# Mutating a minibinder against a PAS domain protein

The target is a PAS domain S-box-containing protein from Methylobacteriaceae.

Target sequence: MTVVDLVRLFAEDLDVAVLVTDAQLDRPGPRILYANPGFARMSGYAASELVGLSPRVLQGQGTNREGTRQVQRALRAEGRFVGCLQNYRKGGDAYLCEIDVRAIRRLDGAPEAYIAFEREVVRRRGRPTRGGAGRYRPVAETPAPVFPPDRIPVFD

Starting binder sequence: MSKKTKKILEFLREDSKNKEEMINKKAKALQAIRVLKEYSNGKFSEALSYIIEELEDEIERMK

Predicted starting complex, target first:
């Protein structure tokens, strides 16, 4: 049983979108190894269409390039990225995605895989109120990821 | 104990050819399960907590 097999046993039933990739961050990678039903619903791709492709296929013309560079830097330096990026569904519709990516490491510290937890968010309309949530809200009700306090970087 | 929990524990208890390979397998599993627990709730989260404790104990015994 691999890390992917383990993740599949639990992530298949999670509401949050989950993606697992190999550790080859250079182009044409990383390669998607697993996408759960939540990810397929959010992205519009069947999981079988995604496996073997790179998450780069979700990027498009409006995806912020500084954001994608920061993903690469953070994963290489820290093995962790938390932020929002604009992605594109199958069919071309843009959506803003909160992303929490974590390395899974061998004992020698080298990354073997990355696991990503993602949720679609939309910009709140109107003026934020005292005690209200931040500028963005999730589209679907999911457990909140553990993010840095105050705010996360948004590359919209 | 759920079918998924039993399957995971059985997998994690399988013999490996060497100690380093066994620890590495369990350490990778632990990393993945901890993050999965952060995005889970209810009985699902409780099952993952049980697996985490078993893995932590097993890894500690192997040191």
């Amino acid at each position: 049983m691999t890390v992917v097999d383990l993740v599949r046993l639990f992530a298949e039933d999670l509401d949050v979108a989950v993606l697992v990739t190999d550790a080859q961050l250079d182009r044409p990678g990383p390669r998607i190894l697993y996408a759960n039903p939540g990810f397929a619903r959010m992205s519009g791709y069947a999981a079988s269409e995604l496996v073997g492709l790179s998450p780069r296929v979700l990027q498009g013309q409006g995806t912020n390039r500084e954001g994608t560079r920061q993903v690469q830097r953070a994963l290489r330096a820290e093995g962790r990225f938390v932020g929002c990026l604009q992605n594109y569904r199958k069919g071309g519709d843009a959506y803003l995605c909160e992303i929490d990516v974590r390395a899974i490491r061998r004992l020698d510290g080298a990354p073997e895989a990355y696991i990503a937890f993602e949720r679609e968010v939309v910009r709140r309309r109107g003026r934020p109120t005292r005690g209200g949530a931040g500028r963005y809200r999730p589209v679907a009700e999911t457990p909140a990821p553990v993010f840095p306090p105050d705010r996360i970087p948004v590359f919209d | 104990m759920s079918k998924k929990t039993k399957k995971i524990l059985e997998f994690l208890r399988e013999d490996s050819k060497n100690k380093e390979e066994m620890i590495n397998k369990k350490a990778k599993a632990l990393q993945a399960i901890r993050v999965l627990k952060e995005y889970s709730n209810g009985k699902f989260s409780e099952a993952l907590s049980y697996i985490i404790e078993e893995l932590e104990d097993e890894i500690e015994r192997m040191k």

All structures and binding outcomes here are computational predictions, and none has been measured.

## Step 1: N24M

N24M scores about the same as the starting design, which remains the current lead. In helix 2 of the binder, N24 lies against the target's loop residues R106 and L107 and hydrogen-bonds to the L107 backbone. Methionine reaches the same residues but gives up the hydrogen bond. Its nonpolar surface may compensate for that loss.

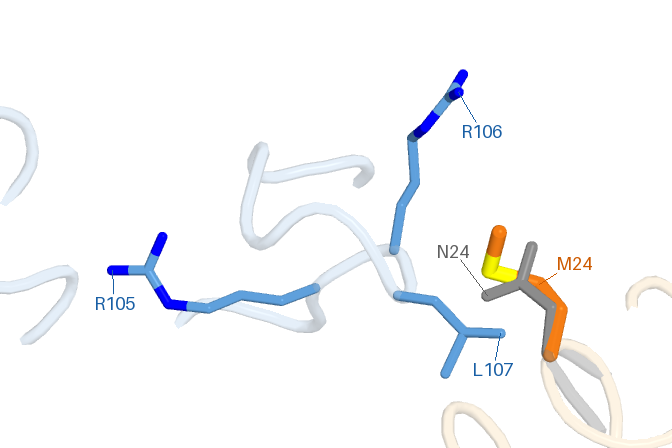
N24M beside target R105, R106 and L107, with the old side chain in gray, the new one in orange and target residues in blue. Dashes in these pictures mark polar contacts in a single prediction; only those that persist from model to model count as bonds in the text.

## Step 2: K4R

The predicted effect of K4R is neutral, so the lead is unchanged. K4, in binder helix 1, touches target L9, hydrogen-bonds to its backbone and forms a salt bridge with target D13. Arginine reproduces all of this, suggesting that either long, positively charged side chain can do the job.

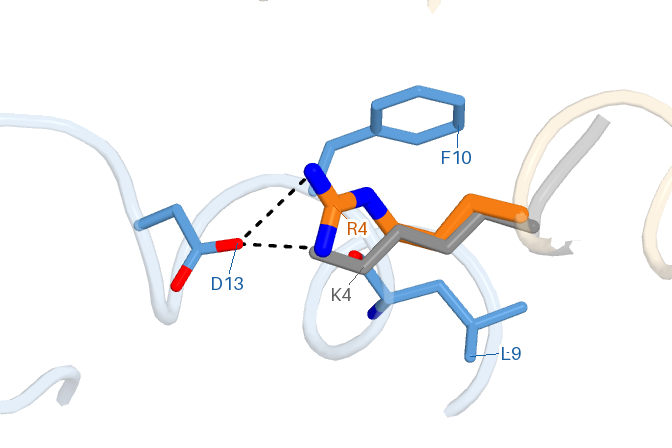
K4R with target L9, F10 and D13.

## Step 3: V35A

V35A scores above the starting design and becomes the current lead. Position 35, in binder helix 2, faces the target's strand residues R102 and F117, and alanine touches both just as valine does. The contacts alone therefore do not explain the gain. Alanine may fit the space more easily, and it generally favors a helix more than the β-branched valine does.

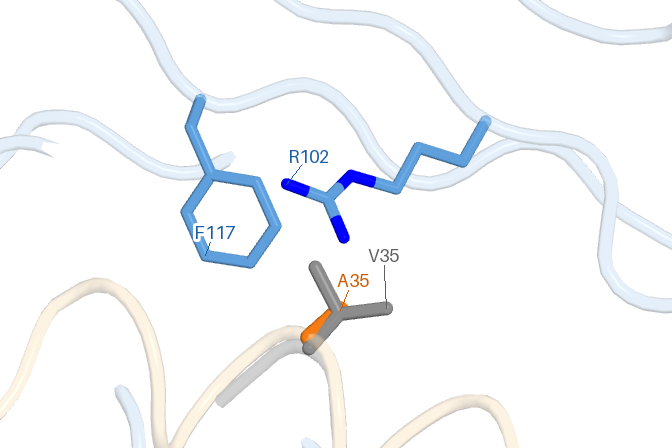
V35A with target R102 and F117.

## Step 4: Q31S, A32Q and F44M

Together, Q31S, A32Q and F44M have a negative predicted effect and are discarded. In binder helix 2, Q31 rests against target I104 and hydrogen-bonds to the backbone of target R105, whereas the shorter serine makes no lasting contact. Binder A32 only grazes target V3, L6, V7 and I104, and glutamine brings a polar group into this hydrophobic patch, against L6 and I104. In binder helix 3, replacing F44 with methionine keeps the contact with target F10 but loses L14.

The missing hydrogen bond and the poorly matched glutamine are both plausible costs, but their effects cannot be separated.

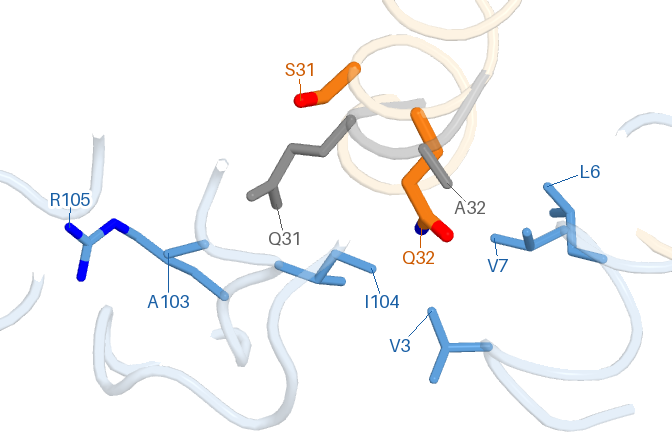
A32Q and Q31S with target V3, L6, V7, A103, I104 and R105.

## Step 5: F44Y

F44Y scores level with the current lead and is not kept. Binder F44 touches target F10 and L14. Tyrosine stays against F10 but exchanges L14 for target D13, to which it donates a hydrogen bond. A new hydrogen bond need not improve predicted binding, particularly near a charged group that water can satisfy equally well.

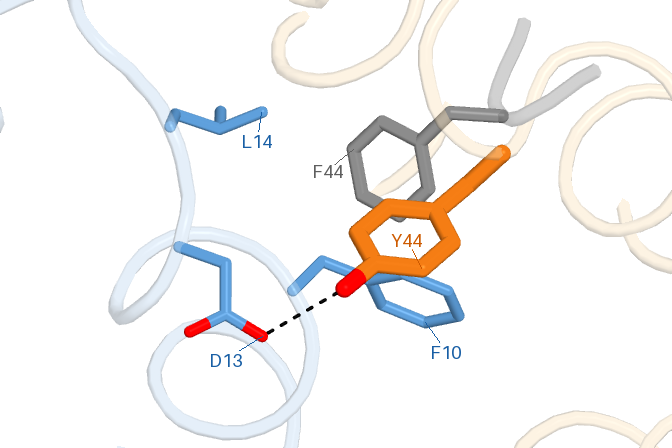
F44Y with target F10, D13 and L14.

## Step 6: I8T

The predicted effect of I8T is positive, and the mutation joins V35A in the lead. In binder helix 1, I8 meets L6, L9 and F10 of the target's N-terminal helix, while the smaller threonine touches only L6. Elsewhere, binder Q31 gains contact with target R105, and binder L36 with target I115. One reading is that less bulk at position 8 lets helix 2 settle more closely against the target's strands.

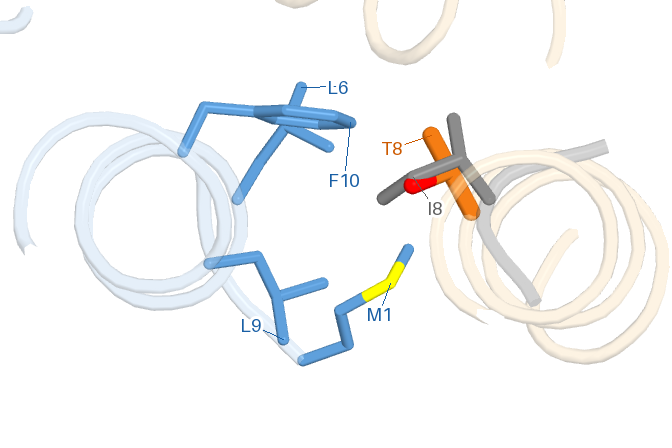
I8T with target M1, L6, L9 and F10.

## Step 7: Y39S

Y39S scores far below the current lead and is dropped. Y39, in binder helix 2, nestles among target V16, D100, F117, A144 and P145 and hydrogen-bonds to D100. Serine also has a hydroxyl, but lacks the ring that fills this space and carries the hydroxyl out to the aspartate. The variant cannot be placed reliably on the target, so its contacts are unknown, but the result suggests that Y39 is an anchor.

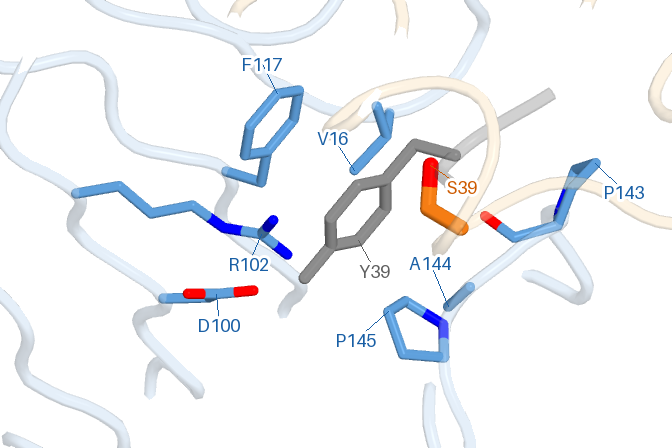
Y39S, with the variant laid onto the earlier design's pose, beside target V16, D100, R102, F117, P143, A144 and P145.

## Step 8: K4R, K28L and F44I

Combining K4R, K28L and F44I leaves the score essentially unchanged, and none is carried forward. Arginine again preserves the interactions of binder K4. In binder helix 2, K28 touches target I104 and forms a salt bridge with target E112, but also sits near the like charge of target R106. Leucine removes both the attraction and the repulsion, and lies against target V3, I104, R105, R106 and E112. Isoleucine at binder position 44 touches target D13 and L14 but loses F10. These changes may each be harmless, or they may offset one another.

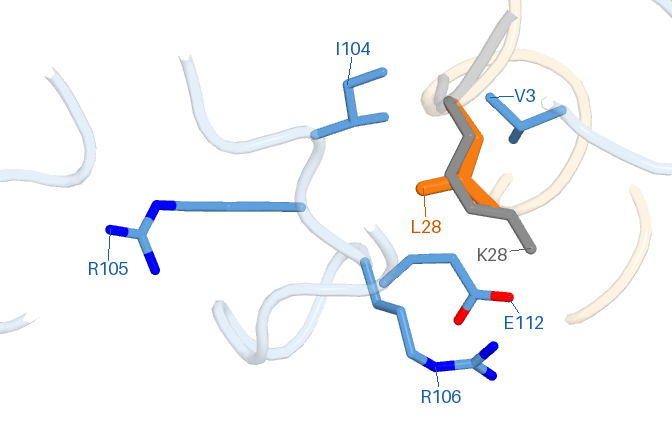
K28L with target V3, I104, R105, R106 and E112.

## Step 9: N24V, A32W and N41V

For N24V, A32W and N41V together, the predicted effect is strongly negative, so the lead stands. Valine at binder position 24 loses the contacts with target R106 and L107, including the backbone hydrogen bond. Valine at position 41, in a binder loop, loses the asparagine's contact with target P143. Tryptophan replaces the small binder A32 and presses against target L6 and F10.

The whole binder shifts, with its I23 leaving target L107 and its K28 leaving target I104. A ring too large for the space at position 32 could cause this, although no variant tests it alone.

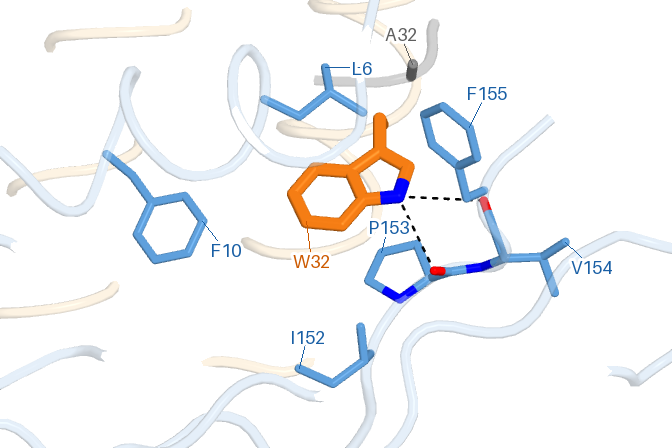
A32W, with the old binder laid onto the new pose, beside target L6, F10, I152, P153, V154 and F155.

## Step 10: F11W, L12V and I33F

The variant with F11W, L12V and I33F scores above the current lead and replaces it, keeping I8T and V35A. In binder helix 1, F11 touches target M1, and tryptophan extends to L6 as well. Binder position 12 makes no lasting target contact as either leucine or valine. In binder helix 2, I33 touches target L6, and phenylalanine also reaches F10.

The larger aromatic side chains probably cover the hydrophobic face of the target's N-terminal helix more fully. Because the mutations arrive together, the credit belongs to the set.

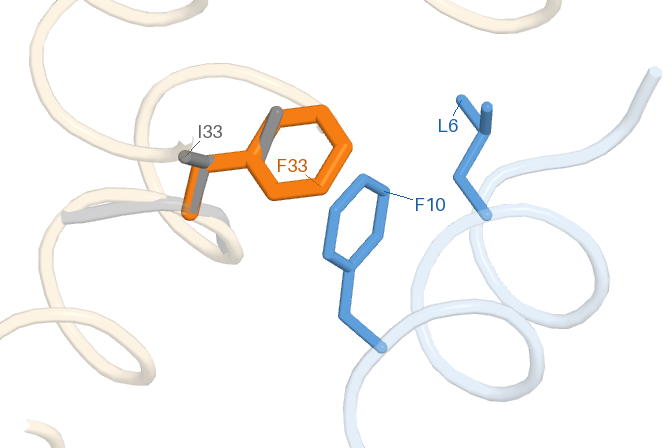
I33F with target L6 and F10.

## Step 11: A29Y

A29Y scores below the new lead and is set aside. A29, in binder helix 2, only brushes target V3 and L6. Tyrosine contacts both more firmly and hydrogen-bonds to the backbone of target M1, so the contacts offer no obvious reason for the decline. The large ring may crowd a place where the two chains already sit close together.

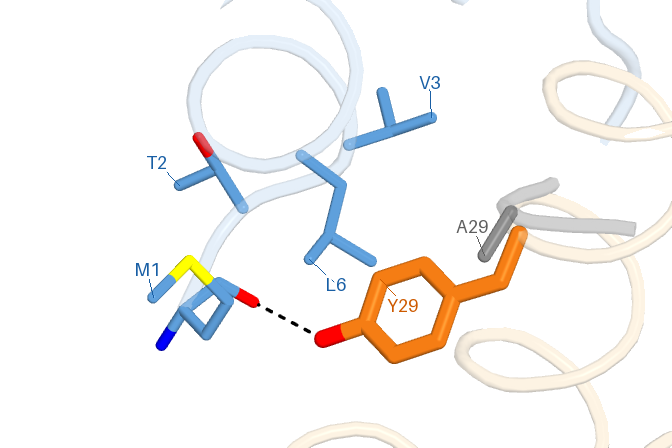
A29Y with target M1, T2, V3 and L6.

## Step 12: K28L

On its own, K28L has a neutral predicted effect, and the lead keeps its lysine. Binder K28 touches target V3, I104 and E112, forming a salt bridge with the last. Leucine gives up the salt bridge but retains these neighbors and adds target R105 and R106. As step 8 hinted, broader nonpolar contact seems able to stand in for the charge pair.

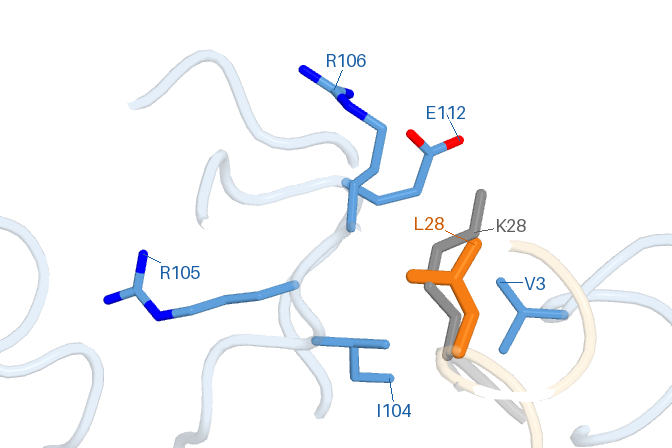
K28L with target V3, I104, R105, R106 and E112.

## Step 13: Y39A

The predicted effect of Y39A is negative, and it is not adopted. Of the target residues around binder Y39, alanine reaches only F117, losing V16, A144, P145 and the hydrogen bond to D100. Binder L36 gains contact with target V7 and I115, apparently without making up the loss. As with serine, a small side chain seems to leave the site underfilled, though the contacts do not explain why alanine fares less badly.

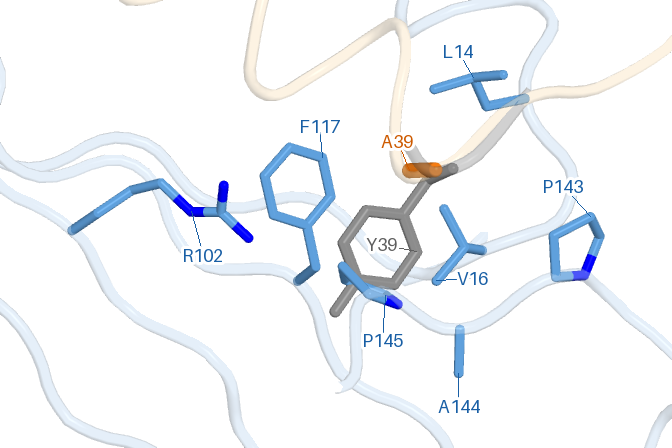
Y39A with target L14, V16, R102, F117, P143, A144 and P145.

## Step 14: K19D

K19D scores on a par with the current lead, which is retained. Position 19 is in binder helix 2, and neither lysine nor aspartate makes lasting contact with the target. The charge reversal is probably too far from the interface to matter.

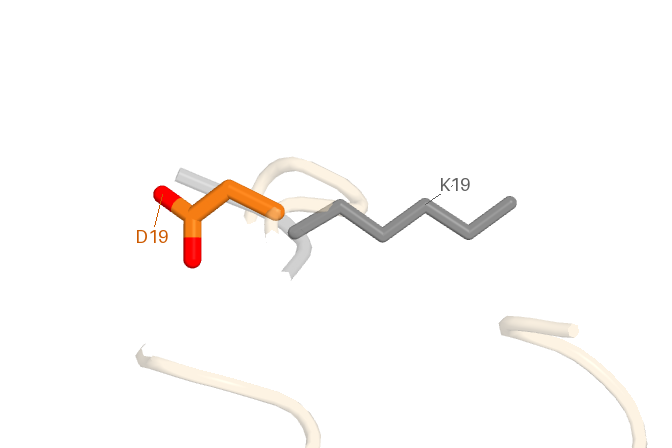
K19D, with no target residue close enough to be drawn.

## Step 15: E54K

With E54K, the predicted effect is negligible and the lead stays the same. Position 54, in binder helix 3, does not engage the target before or after the mutation. This charge reversal runs opposite to that in step 14, and together they suggest that modest changes in net charge away from the interface count for little.

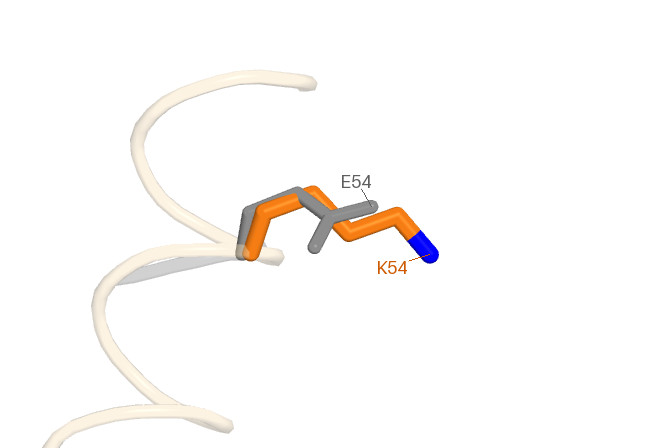
E54K, with no target residue close enough to be drawn.

## Step 16: F44D

F44D scores about even with the current lead and is not carried forward. Binder F44 now touches target F10, D13 and L14, and aspartate keeps none of these contacts. Meanwhile, binder L36 gains contact with target V7 and I115, which may compensate. Alongside the neutral F44Y, this suggests that position 44 contributes less than its place at the interface would imply.

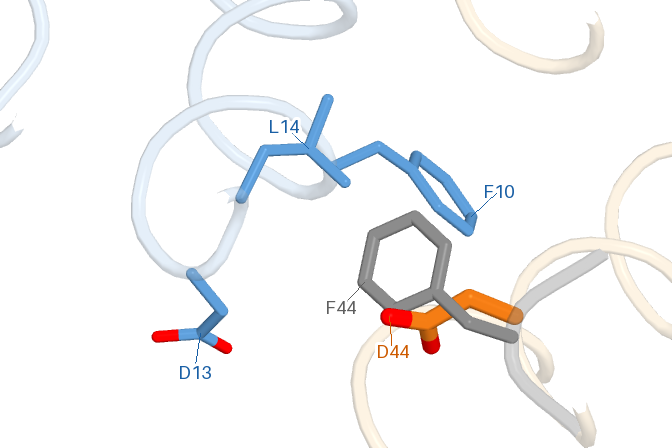
F44D with target F10, D13 and L14.

## Step 17: E38D, Y39H and L48K

The combination of E38D, Y39H and L48K scores far below the current lead and is discarded. The predicted arrangement is too uncertain to assign new contacts, so only the old ones can guide interpretation. In binder helix 2, E38 forms a salt bridge with target R102 and touches P145, and the shorter aspartate may not reach as well. Histidine is smaller and more polar than binder Y39 and may fail to reach target D100. In binder helix 3, lysine puts a charge where L48 meets the hydrophobic target F10. Any of these could contribute.

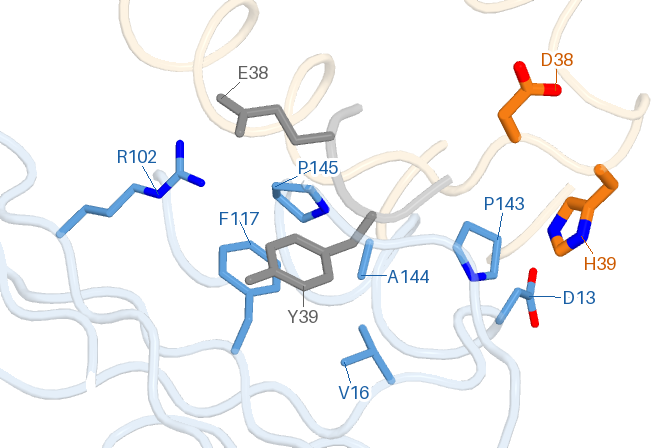
Y39H and E38D, with the variant laid onto the earlier design's pose, beside target D13, V16, R102, F117, P143, A144 and P145.

## Step 18: Y39I

Y39I has a negative predicted effect, so the lead keeps its tyrosine. Isoleucine at binder position 39 preserves contact with target V16, F117 and P145, but loses A144 and the hydrogen bond to D100. Hydrophobic bulk alone appears insufficient. Taken together, the substitutions here suggest that the site favors tyrosine's combination of a broad ring and a far-reaching hydroxyl.

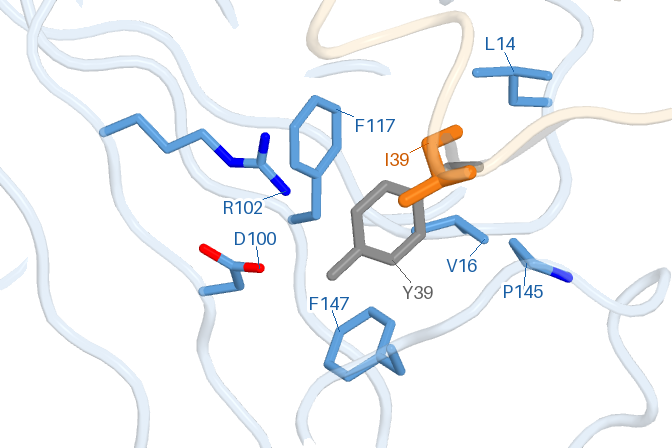
Y39I with target L14, V16, D100, R102, F117, P145 and F147.

## The final design

The best design is the lead from step 10, carrying I8T, F11W, L12V, I33F and V35A. It scores far above the starting design, and its interface is predicted with confidence.

Final binder sequence: MSKKTKKTLEWVREDSKNKEEMINKKAKALQAFRALKEYSNGKFSEALSYIIEELEDEIERMK

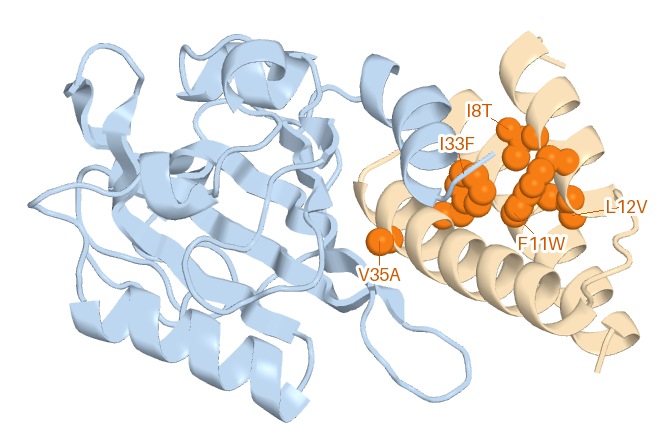
The whole final complex, with the target in pale blue, the binder in pale orange and the side chains that differ from the start as orange spheres.

## What this target wants from a binder

The predictions favor a tyrosine at binder position 39, set among target V16, F117, A144 and P145 and hydrogen-bonded to D100. Serine, alanine and isoleucine all score below it, as does the combination containing histidine.

They also favor hydrophobic cover for target M1, L6 and F10. Binder W11 and F33, introduced together with V12, supply this alongside L48 and I51. Size must suit the position, however: threonine scores above isoleucine at binder position 8, and alanine above valine at 35. Added bulk is best avoided at 29, and probably at 32, although larger residues there appear only in combinations.

Polar contacts complete the modelled interface. Binder Q31 hydrogen-bonds to the backbone of target R105, and binder E38 pairs with target R102. Both are sensible to keep, though neither is tested alone. Binder position 4 accepts lysine or arginine opposite target D13, position 24 accepts asparagine or methionine, and position 28 accepts lysine or leucine. Position 44 is tolerant, and charge reversals at 19 and 54 bring no predicted benefit. Throughout, the predictions favor side chains that fit their local space, and extra contacts or hydrogen bonds alone do not ensure a gain.